Side-chain changes in an antibody Fv modelled against a plant SNF2 domain

The binder covered a surface of helices, a short strand and their connecting loops on an SNF2 N-terminal domain-containing protein from Viridiplantae. All structures and effects described here came from computation, and none was measured experimentally.

Target sequence: MGLGKTLQTISLVGYLHEFRGIKGPHMVVAPKSTLKNWMNDIQHFCPILRAVKFLGNPEERKYIREELLVVGKFDVCVTSFEMAIK

Starting Fv: VH: QVQLVQSGAEVKKPGSSVKVSCKASGYSSIHLYINWVRQAPGQGLEWIGQIDLEDGEINYNAKFQGRVTITVDKSTTTAYMELSSLRSEDTAVYFCAGINTLVTGGGLAYWGQGTTVTVSS VL: DIQMTQSPSSLSASVGDRVTITCKASQDIYNYLAWYQQKPGKAPKFLIYYASNRAWGVPDRFSGSGSGTDFTLTISSLQPEDFATYFCQQDYNTPWTFGQGTKLEIK

Predicted complex (target, then binder):
Amino acid sequence: MGLGKTLQTISLVGYLHEFRGIKGPHMVVAPKSTLKNWMNDIQHFCPILRAVKFLGNPEERKYIREELLVVGKFDVCVTSFEMAIK
Amino acid sequence: QVQLVQSGAEVKKPGSSVKVSCKASGYSSIHLYINWVRQAPGQGLEWIGQIDLEDGEINYNAKFQGRVTITVDKSTTTAYMELSSLRSEDTAVYFCAGINTLVTGGGLAYWGQGTTVTVSS
Amino acid sequence: DIQMTQSPSSLSASVGDRVTITCKASQDIYNYLAWYQQKPGKAPKFLIYYASNRAWGVPDRFSGSGSGTDFTLTISSLQPEDFATYFCQQDYNTPWTFGQGTKLEIK
């Protein structure tokens, strides 16, 4: 389960971004242990997408919201299930 | 608000080793690749390697592999770069610089003050 | 390894001038290019990331453009504090590599 989903998701988001004008922002929700690999895979497979990892303690999440998750400065947010409900 | 503070200047003999430290502080410091970059007098910038402060993943420039060891002390958020078999050509200012792992393509956003290493007979 | 070539190696300009510095990658690096400013005896200062995003606190007169293999740093109205050496750097693939630098001198 989940085999190839990273590549399929990155390809779909890239397609929407490049060919359908749907620029997001988009959210990817995945297990915490996989978030680094998601960031690397986005850079490798769809380098036009600006990705932000949303993870950390309350102070770190505040920094990410205020400084990185700014409209026009990112295309996809990568986060865990636990962080997504916050 | 991430700050990188490096250890002091070193004068070394050829054939010896030097170990430079880089302490990261700030709320996002654990989410950094610490990179080591050197600059010989009057020269450009040369990347030596990097370490992820979170999981310890290391990448070396092949030019330095075999002579350089990069380590991290996660409890103090301090990276170390040790360069062995020093030669006069290793005389340079050694910088640590941080890439934020929270974004793709974030660049070397944070820089230490530099550590001058002089290798002379 | 991805080679980064800057042009020119040096230039002289006056306060108020518009200057451009170019950087060429030996292969497609998409938008994974950063610019740094370095003054003598100091660490490089972060200016631009992802080809065109200004770092926090960087004045509006600095702008980056380009993608693929050809990139430009523009200073729209040169100030006295802008006389420095400028480096481009790719962060697409390791090893990270820098351009040789462009020294911007007062005319």

Numbering is sequential along each chain rather than by an antibody scheme. The prefixes H: and L: mark the binder's heavy and light chains, and unprefixed residues belong to the target.

Initially, CDR-H3 lay along the target strand, with H:Leu102 and H:Thr104 hydrogen-bonding backbone to backbone with Lys53 and Ala51. Acidic CDR-H2 residues paired with Lys36 and Lys53, CDR-H1 reached Glu59, and the light chain covered Gln43 and Pro47. Each variant was built on and compared with the baseline, the best design so far.

(1) Aspartate in place of H:Asn100, with glycine in place of both H:Leu102 and L:Tyr32, made predicted binding much weaker. No reliable complex emerged. The leucine had rested against Lys53, Tyr63, Ile64 and Leu68, and the tyrosine against Gln43 and Pro47, so lost packing was a plausible cause.

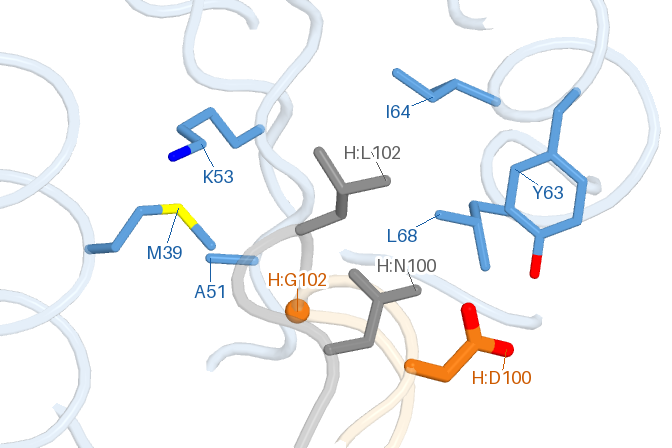
Glycine in place of H:Leu102 and aspartate in place of H:Asn100, overlaid on the earlier pose near Lys53, Tyr63, Ile64 and Leu68, with old side chains gray, new ones orange and target residues blue. The close-ups each come from a single predicted structure, whose polar contacts are dashed; the text counts only contacts that most of the models share.

(2) With leucine in place of H:Tyr33 and glutamate in place of H:Thr104, predicted binding was much weaker. The original residues had hydrogen-bonded to Lys36 and the Ala51 backbone, respectively. The variant could not be placed with confidence, perhaps because a charge was poorly accommodated against the strand.

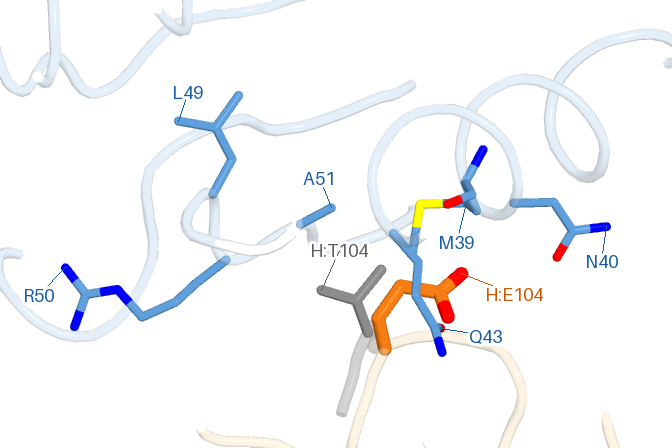
Glutamate in place of H:Thr104, near Met39, Gln43 and Ala51.

(3) Serine in place of both H:Thr101 and L:Tyr32, with leucine in place of H:Thr104, weakened predicted binding. The leucine packed against Met39, Ile42, Gln43 and Ala51 and kept the backbone pairing, but lacked threonine's side-chain hydrogen bond to Ala51. L:Ser32 also lost the hold on Pro47. These losses apparently outweighed the new contacts.

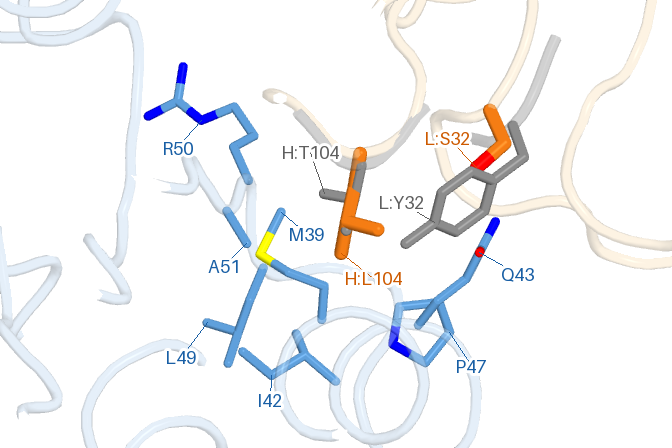
Leucine in place of H:Thr104 and serine in place of L:Tyr32, near Gln43, Pro47 and Ala51.

(4) Isoleucine in place of H:Tyr27 gave stronger predicted binding and was carried forward. Both side chains lay against Glu59 on a target helix, so the contacts did not explain the gain.

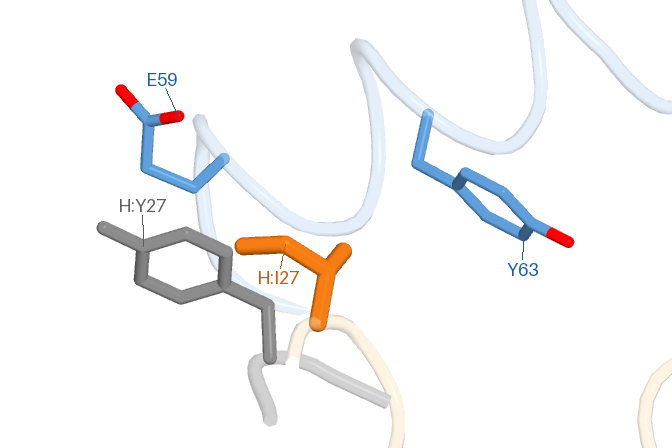
Isoleucine in place of H:Tyr27, beside Glu59 and Tyr63.

(5) Phenylalanine in place of both H:His31 and L:Tyr32, with lysine in place of L:Asn31, strengthened predicted binding, and all three entered the baseline. Where histidine had only grazed the target, H:Phe31 packed against Leu55 and Glu60, plausibly a better nonpolar match. L:Phe32 stayed on Pro47 but gave up the hydrogen bond there and the Gln43 contact, while L:Lys31 made no lasting contact. Other light-chain contacts loosened as H:Thr104 gained Ile42, Gln43 and a hydrogen bond to the Leu49 backbone. No single change could be credited.

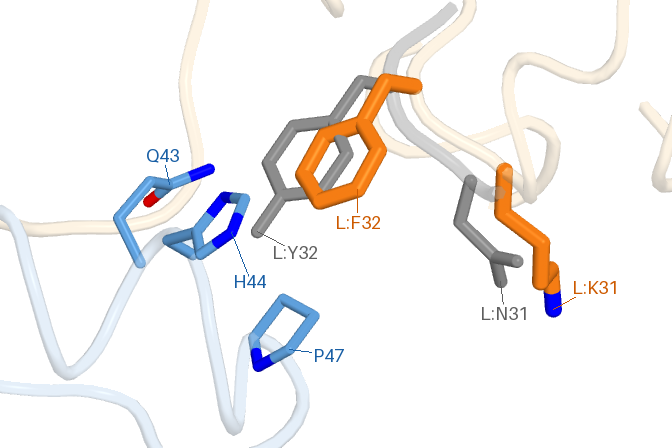
Phenylalanine in place of L:Tyr32 and lysine in place of L:Asn31, near Gln43, His44 and Pro47, with the old binder overlaid on the new pose.

(6) Isoleucine in place of H:Asn100 left predicted binding much weaker. The asparagine had no stable target contact, and isoleucine merely brushed Tyr63. Although the light chain gained contacts, H:Thr104 lost Met39, Ile42 and Leu49, suggesting that asparagine helped shape CDR-H3.

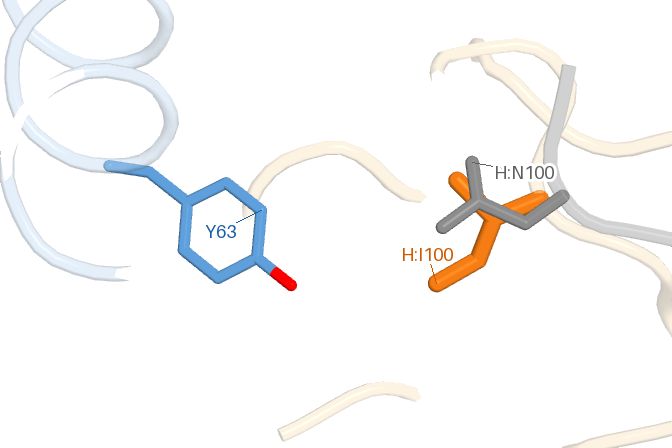
Isoleucine in place of H:Asn100, near Tyr63.

(7) With phenylalanine in place of H:Thr104 and tyrosine in place of L:Phe32, predicted binding became much weaker. No dependable pose was found. Since the tyrosine had been accommodated earlier, the likelier cause was a bulky ring in the space threonine occupied among Met39, Ile42, Gln43 and Ala51.

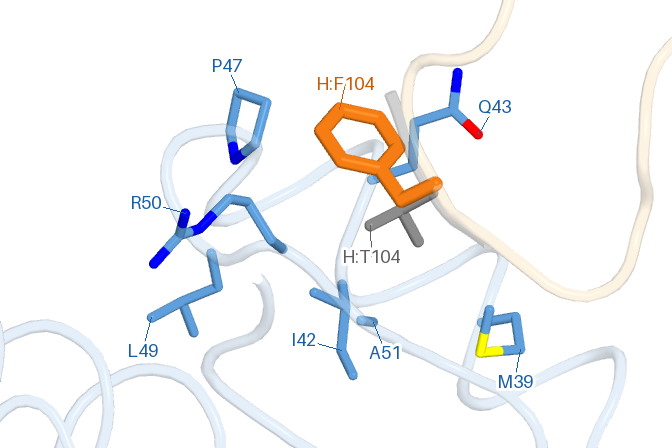
Phenylalanine in place of H:Thr104, near Met39, Ile42, Gln43 and Ala51.

(8) Phenylalanine in place of H:Tyr33 left predicted binding essentially unchanged and was not retained. Removing the hydroxyl removed a hydrogen bond to Lys36, which seemed dispensable, perhaps because the CDR-H2 carboxylates still engaged that lysine.

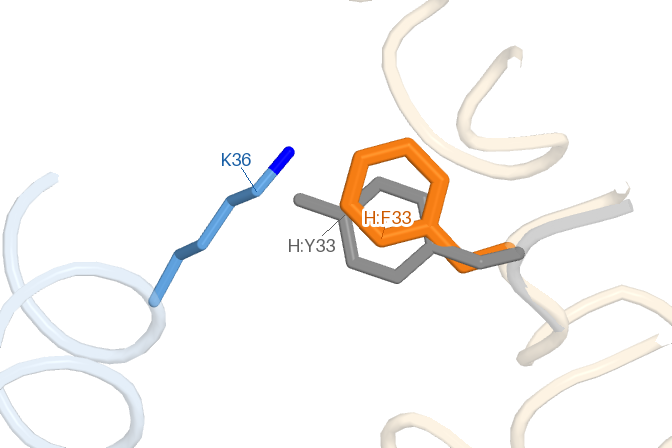
Phenylalanine in place of H:Tyr33, beside Lys36.

(9) For asparagine in place of L:Phe32, predicted binding was about the same, and the baseline stood. The ring's contact with Pro47 disappeared without replacement, implying that it had contributed little.

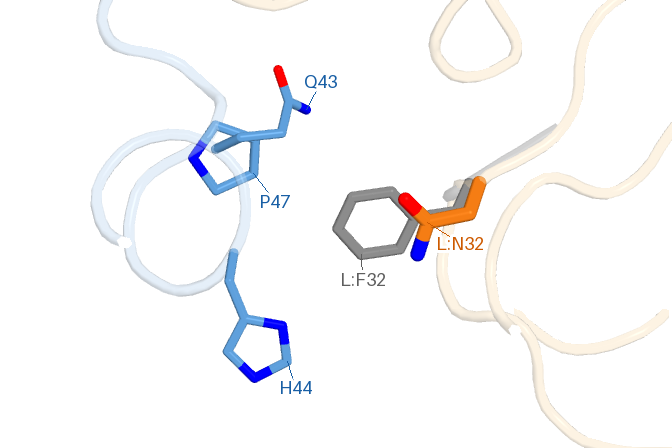
Asparagine in place of L:Phe32, near Gln43, His44 and Pro47.

(10) Tyrosine in place of H:Asp52 and leucine in place of H:Val103 produced much weaker predicted binding. The tyrosine traded a salt bridge to Lys36 for packing there and a hydrogen bond to Lys53. The leucine only skimmed Leu68, where valine had packed, and H:Thr104 lost Ile42, Gln43 and Leu49. Either lost charge pairing or a disturbed CDR-H3 could have been responsible.

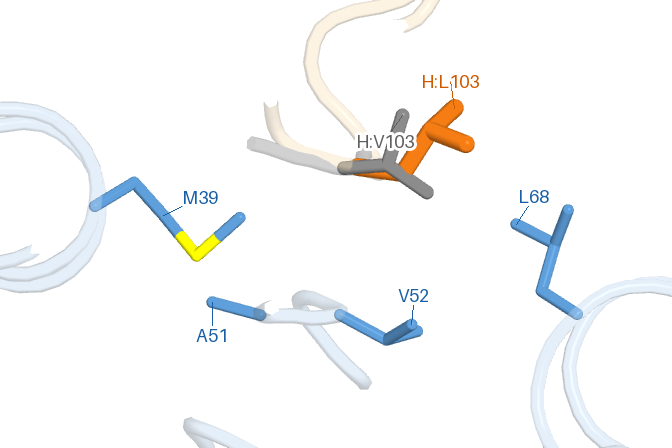
Leucine in place of H:Val103, near Met39, Ala51, Val52 and Leu68.

(11) Glutamate in place of H:Val103 and leucine in place of L:Tyr50 made little difference to predicted binding, and neither was kept. The new side chains preserved the contacts with Leu68 and Pro47, respectively, suggesting some latitude at both positions.

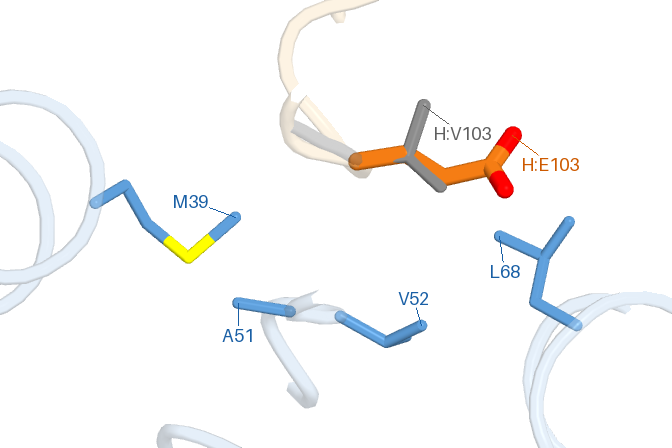
Glutamate in place of H:Val103, near Val52 and Leu68.

(12) Tyrosine in place of H:Ile27, glycine in place of H:Ile30 and isoleucine in place of H:Leu102 greatly weakened predicted binding. The tyrosine lost the packing on Glu59 and Tyr63, and H:Phe31 left Leu55, possibly because glycine loosened CDR-H1. H:Ile102 kept its backbone bond to Lys53 but no longer packed against that residue.

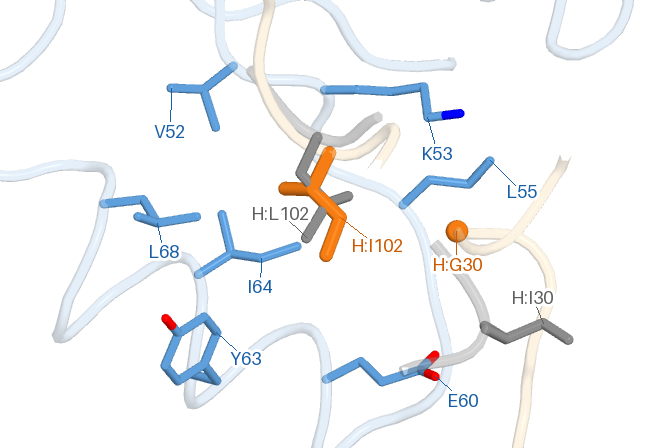
Isoleucine in place of H:Leu102 and glycine in place of H:Ile30, near Lys53, Glu60, Ile64 and Leu68.

(13) With tryptophan in place of H:Phe31 and phenylalanine in place of L:Tyr50, predicted binding was weaker. L:Phe50 still met Pro47, whereas tryptophan kept Leu55 but lost Glu60. The larger ring may have fitted less well.

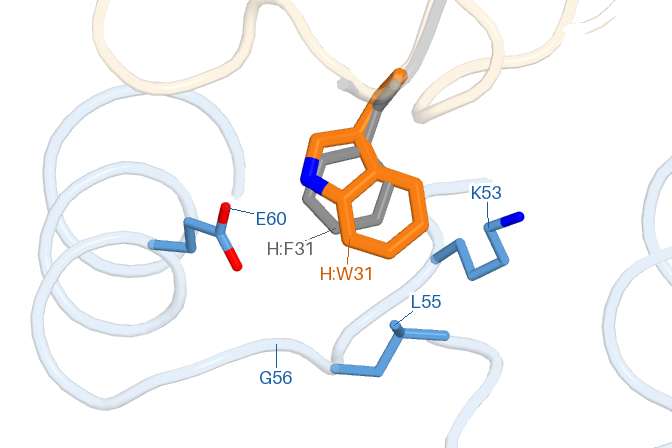
Tryptophan in place of H:Phe31, near Leu55, Gly56 and Glu60.

(14) Isoleucine in place of H:Ser28 and lysine in place of L:Tyr30 yielded stronger predicted binding, and both joined the baseline. Isoleucine lay against Tyr63 as serine had, presumably offering the ring more nonpolar surface. Neither light-chain residue held a stable target contact, although a contribution from the lysine could not be excluded.

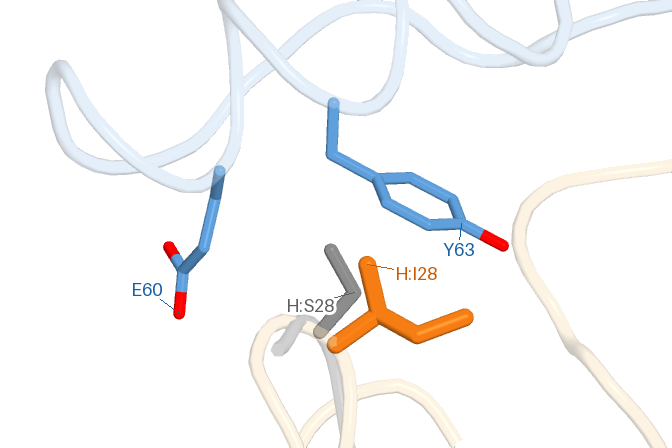
Isoleucine in place of H:Ser28, beside Glu60 and Tyr63.

(15) Threonine in place of H:Phe31, isoleucine in place of H:Leu102 and glutamate in place of L:Phe32 made predicted binding much weaker. H:Ile102 preserved leucine's contacts, but threonine lost Leu55 and Glu60, and glutamate left Pro47 and only grazed His44. Because losing that Pro47 contact had been tolerated before, the missing heavy-chain ring or the added charge seemed a likelier cause.

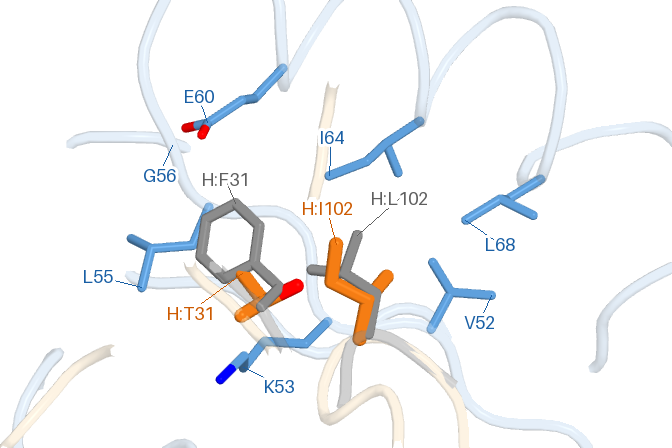
Isoleucine in place of H:Leu102 and threonine in place of H:Phe31, near Leu55, Glu60, Ile64 and Leu68.

(16) Histidine in place of H:Phe31 and isoleucine in place of H:Leu102 led to weaker predicted binding. Histidine hydrogen-bonded to Glu60 but gave up phenylalanine's packing, isoleucine lost Leu68, and the salt bridge from H:Glu54 to Lys53 disappeared. The new polar contact apparently did not compensate.

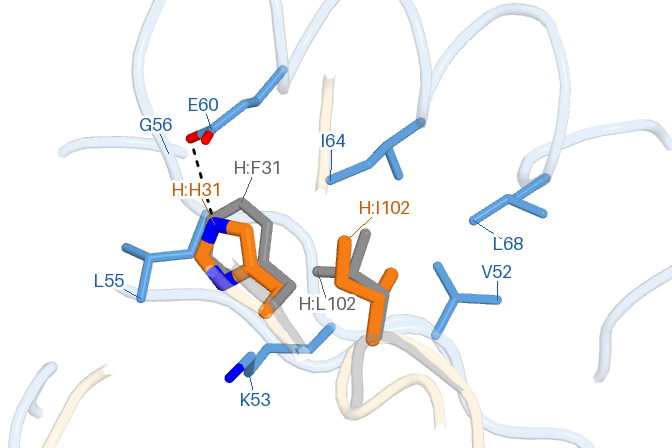
Isoleucine in place of H:Leu102 and histidine in place of H:Phe31, near Lys53, Leu55, Glu60 and Leu68.

Variant 14 was the best overall, with a confidently modelled interface and much stronger predicted binding than the starting design. It carried the new residues H:Ile27, H:Ile28, H:Phe31, L:Lys30, L:Lys31 and L:Phe32.

Final Fv: VH: QVQLVQSGAEVKKPGSSVKVSCKASGIISIFLYINWVRQAPGQGLEWIGQIDLEDGEINYNAKFQGRVTITVDKSTTTAYMELSSLRSEDTAVYFCAGINTLVTGGGLAYWGQGTTVTVSS VL: DIQMTQSPSSLSASVGDRVTITCKASQDIKKFLAWYQQKPGKAPKFLIYYASNRAWGVPDRFSGSGSGTDFTLTISSLQPEDFATYFCQQDYNTPWTFGQGTKLEIK

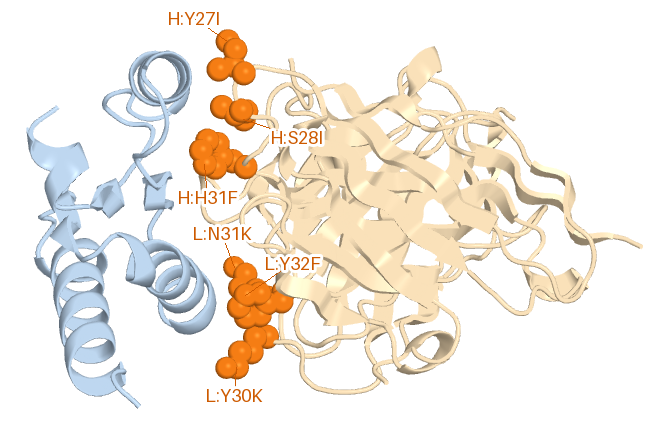
The whole final complex, with the target pale blue, the binder pale orange and side chains differing from the start shown as orange spheres.

The predictions favored a binder that paired CDR-H3 with the target strand, using H:Leu102 against Ile64 and Leu68 and the small, hydroxyl-bearing H:Thr104 beside Leu49 and Ala51. Around this core, they favored nonpolar CDR-H1 side chains, with H:Ile27 and H:Ile28 on the helix bearing Glu59 and Tyr63, and H:Phe31 on Leu55 and Glu60. The best design also kept acidic partners for Lys36 (H:Asp52, H:Asp55 and H:Glu57) and Lys53 (H:Glu54). H:Tyr33, H:Val103, L:Phe32 and L:Tyr50 tolerated certain replacements. The clearest change to avoid was isoleucine in place of H:Asn100, despite that position's scant contact with the target. Replacing H:Phe31, H:Asp52, H:Leu102 or H:Thr104 was also disfavored, although each was replaced only alongside other changes.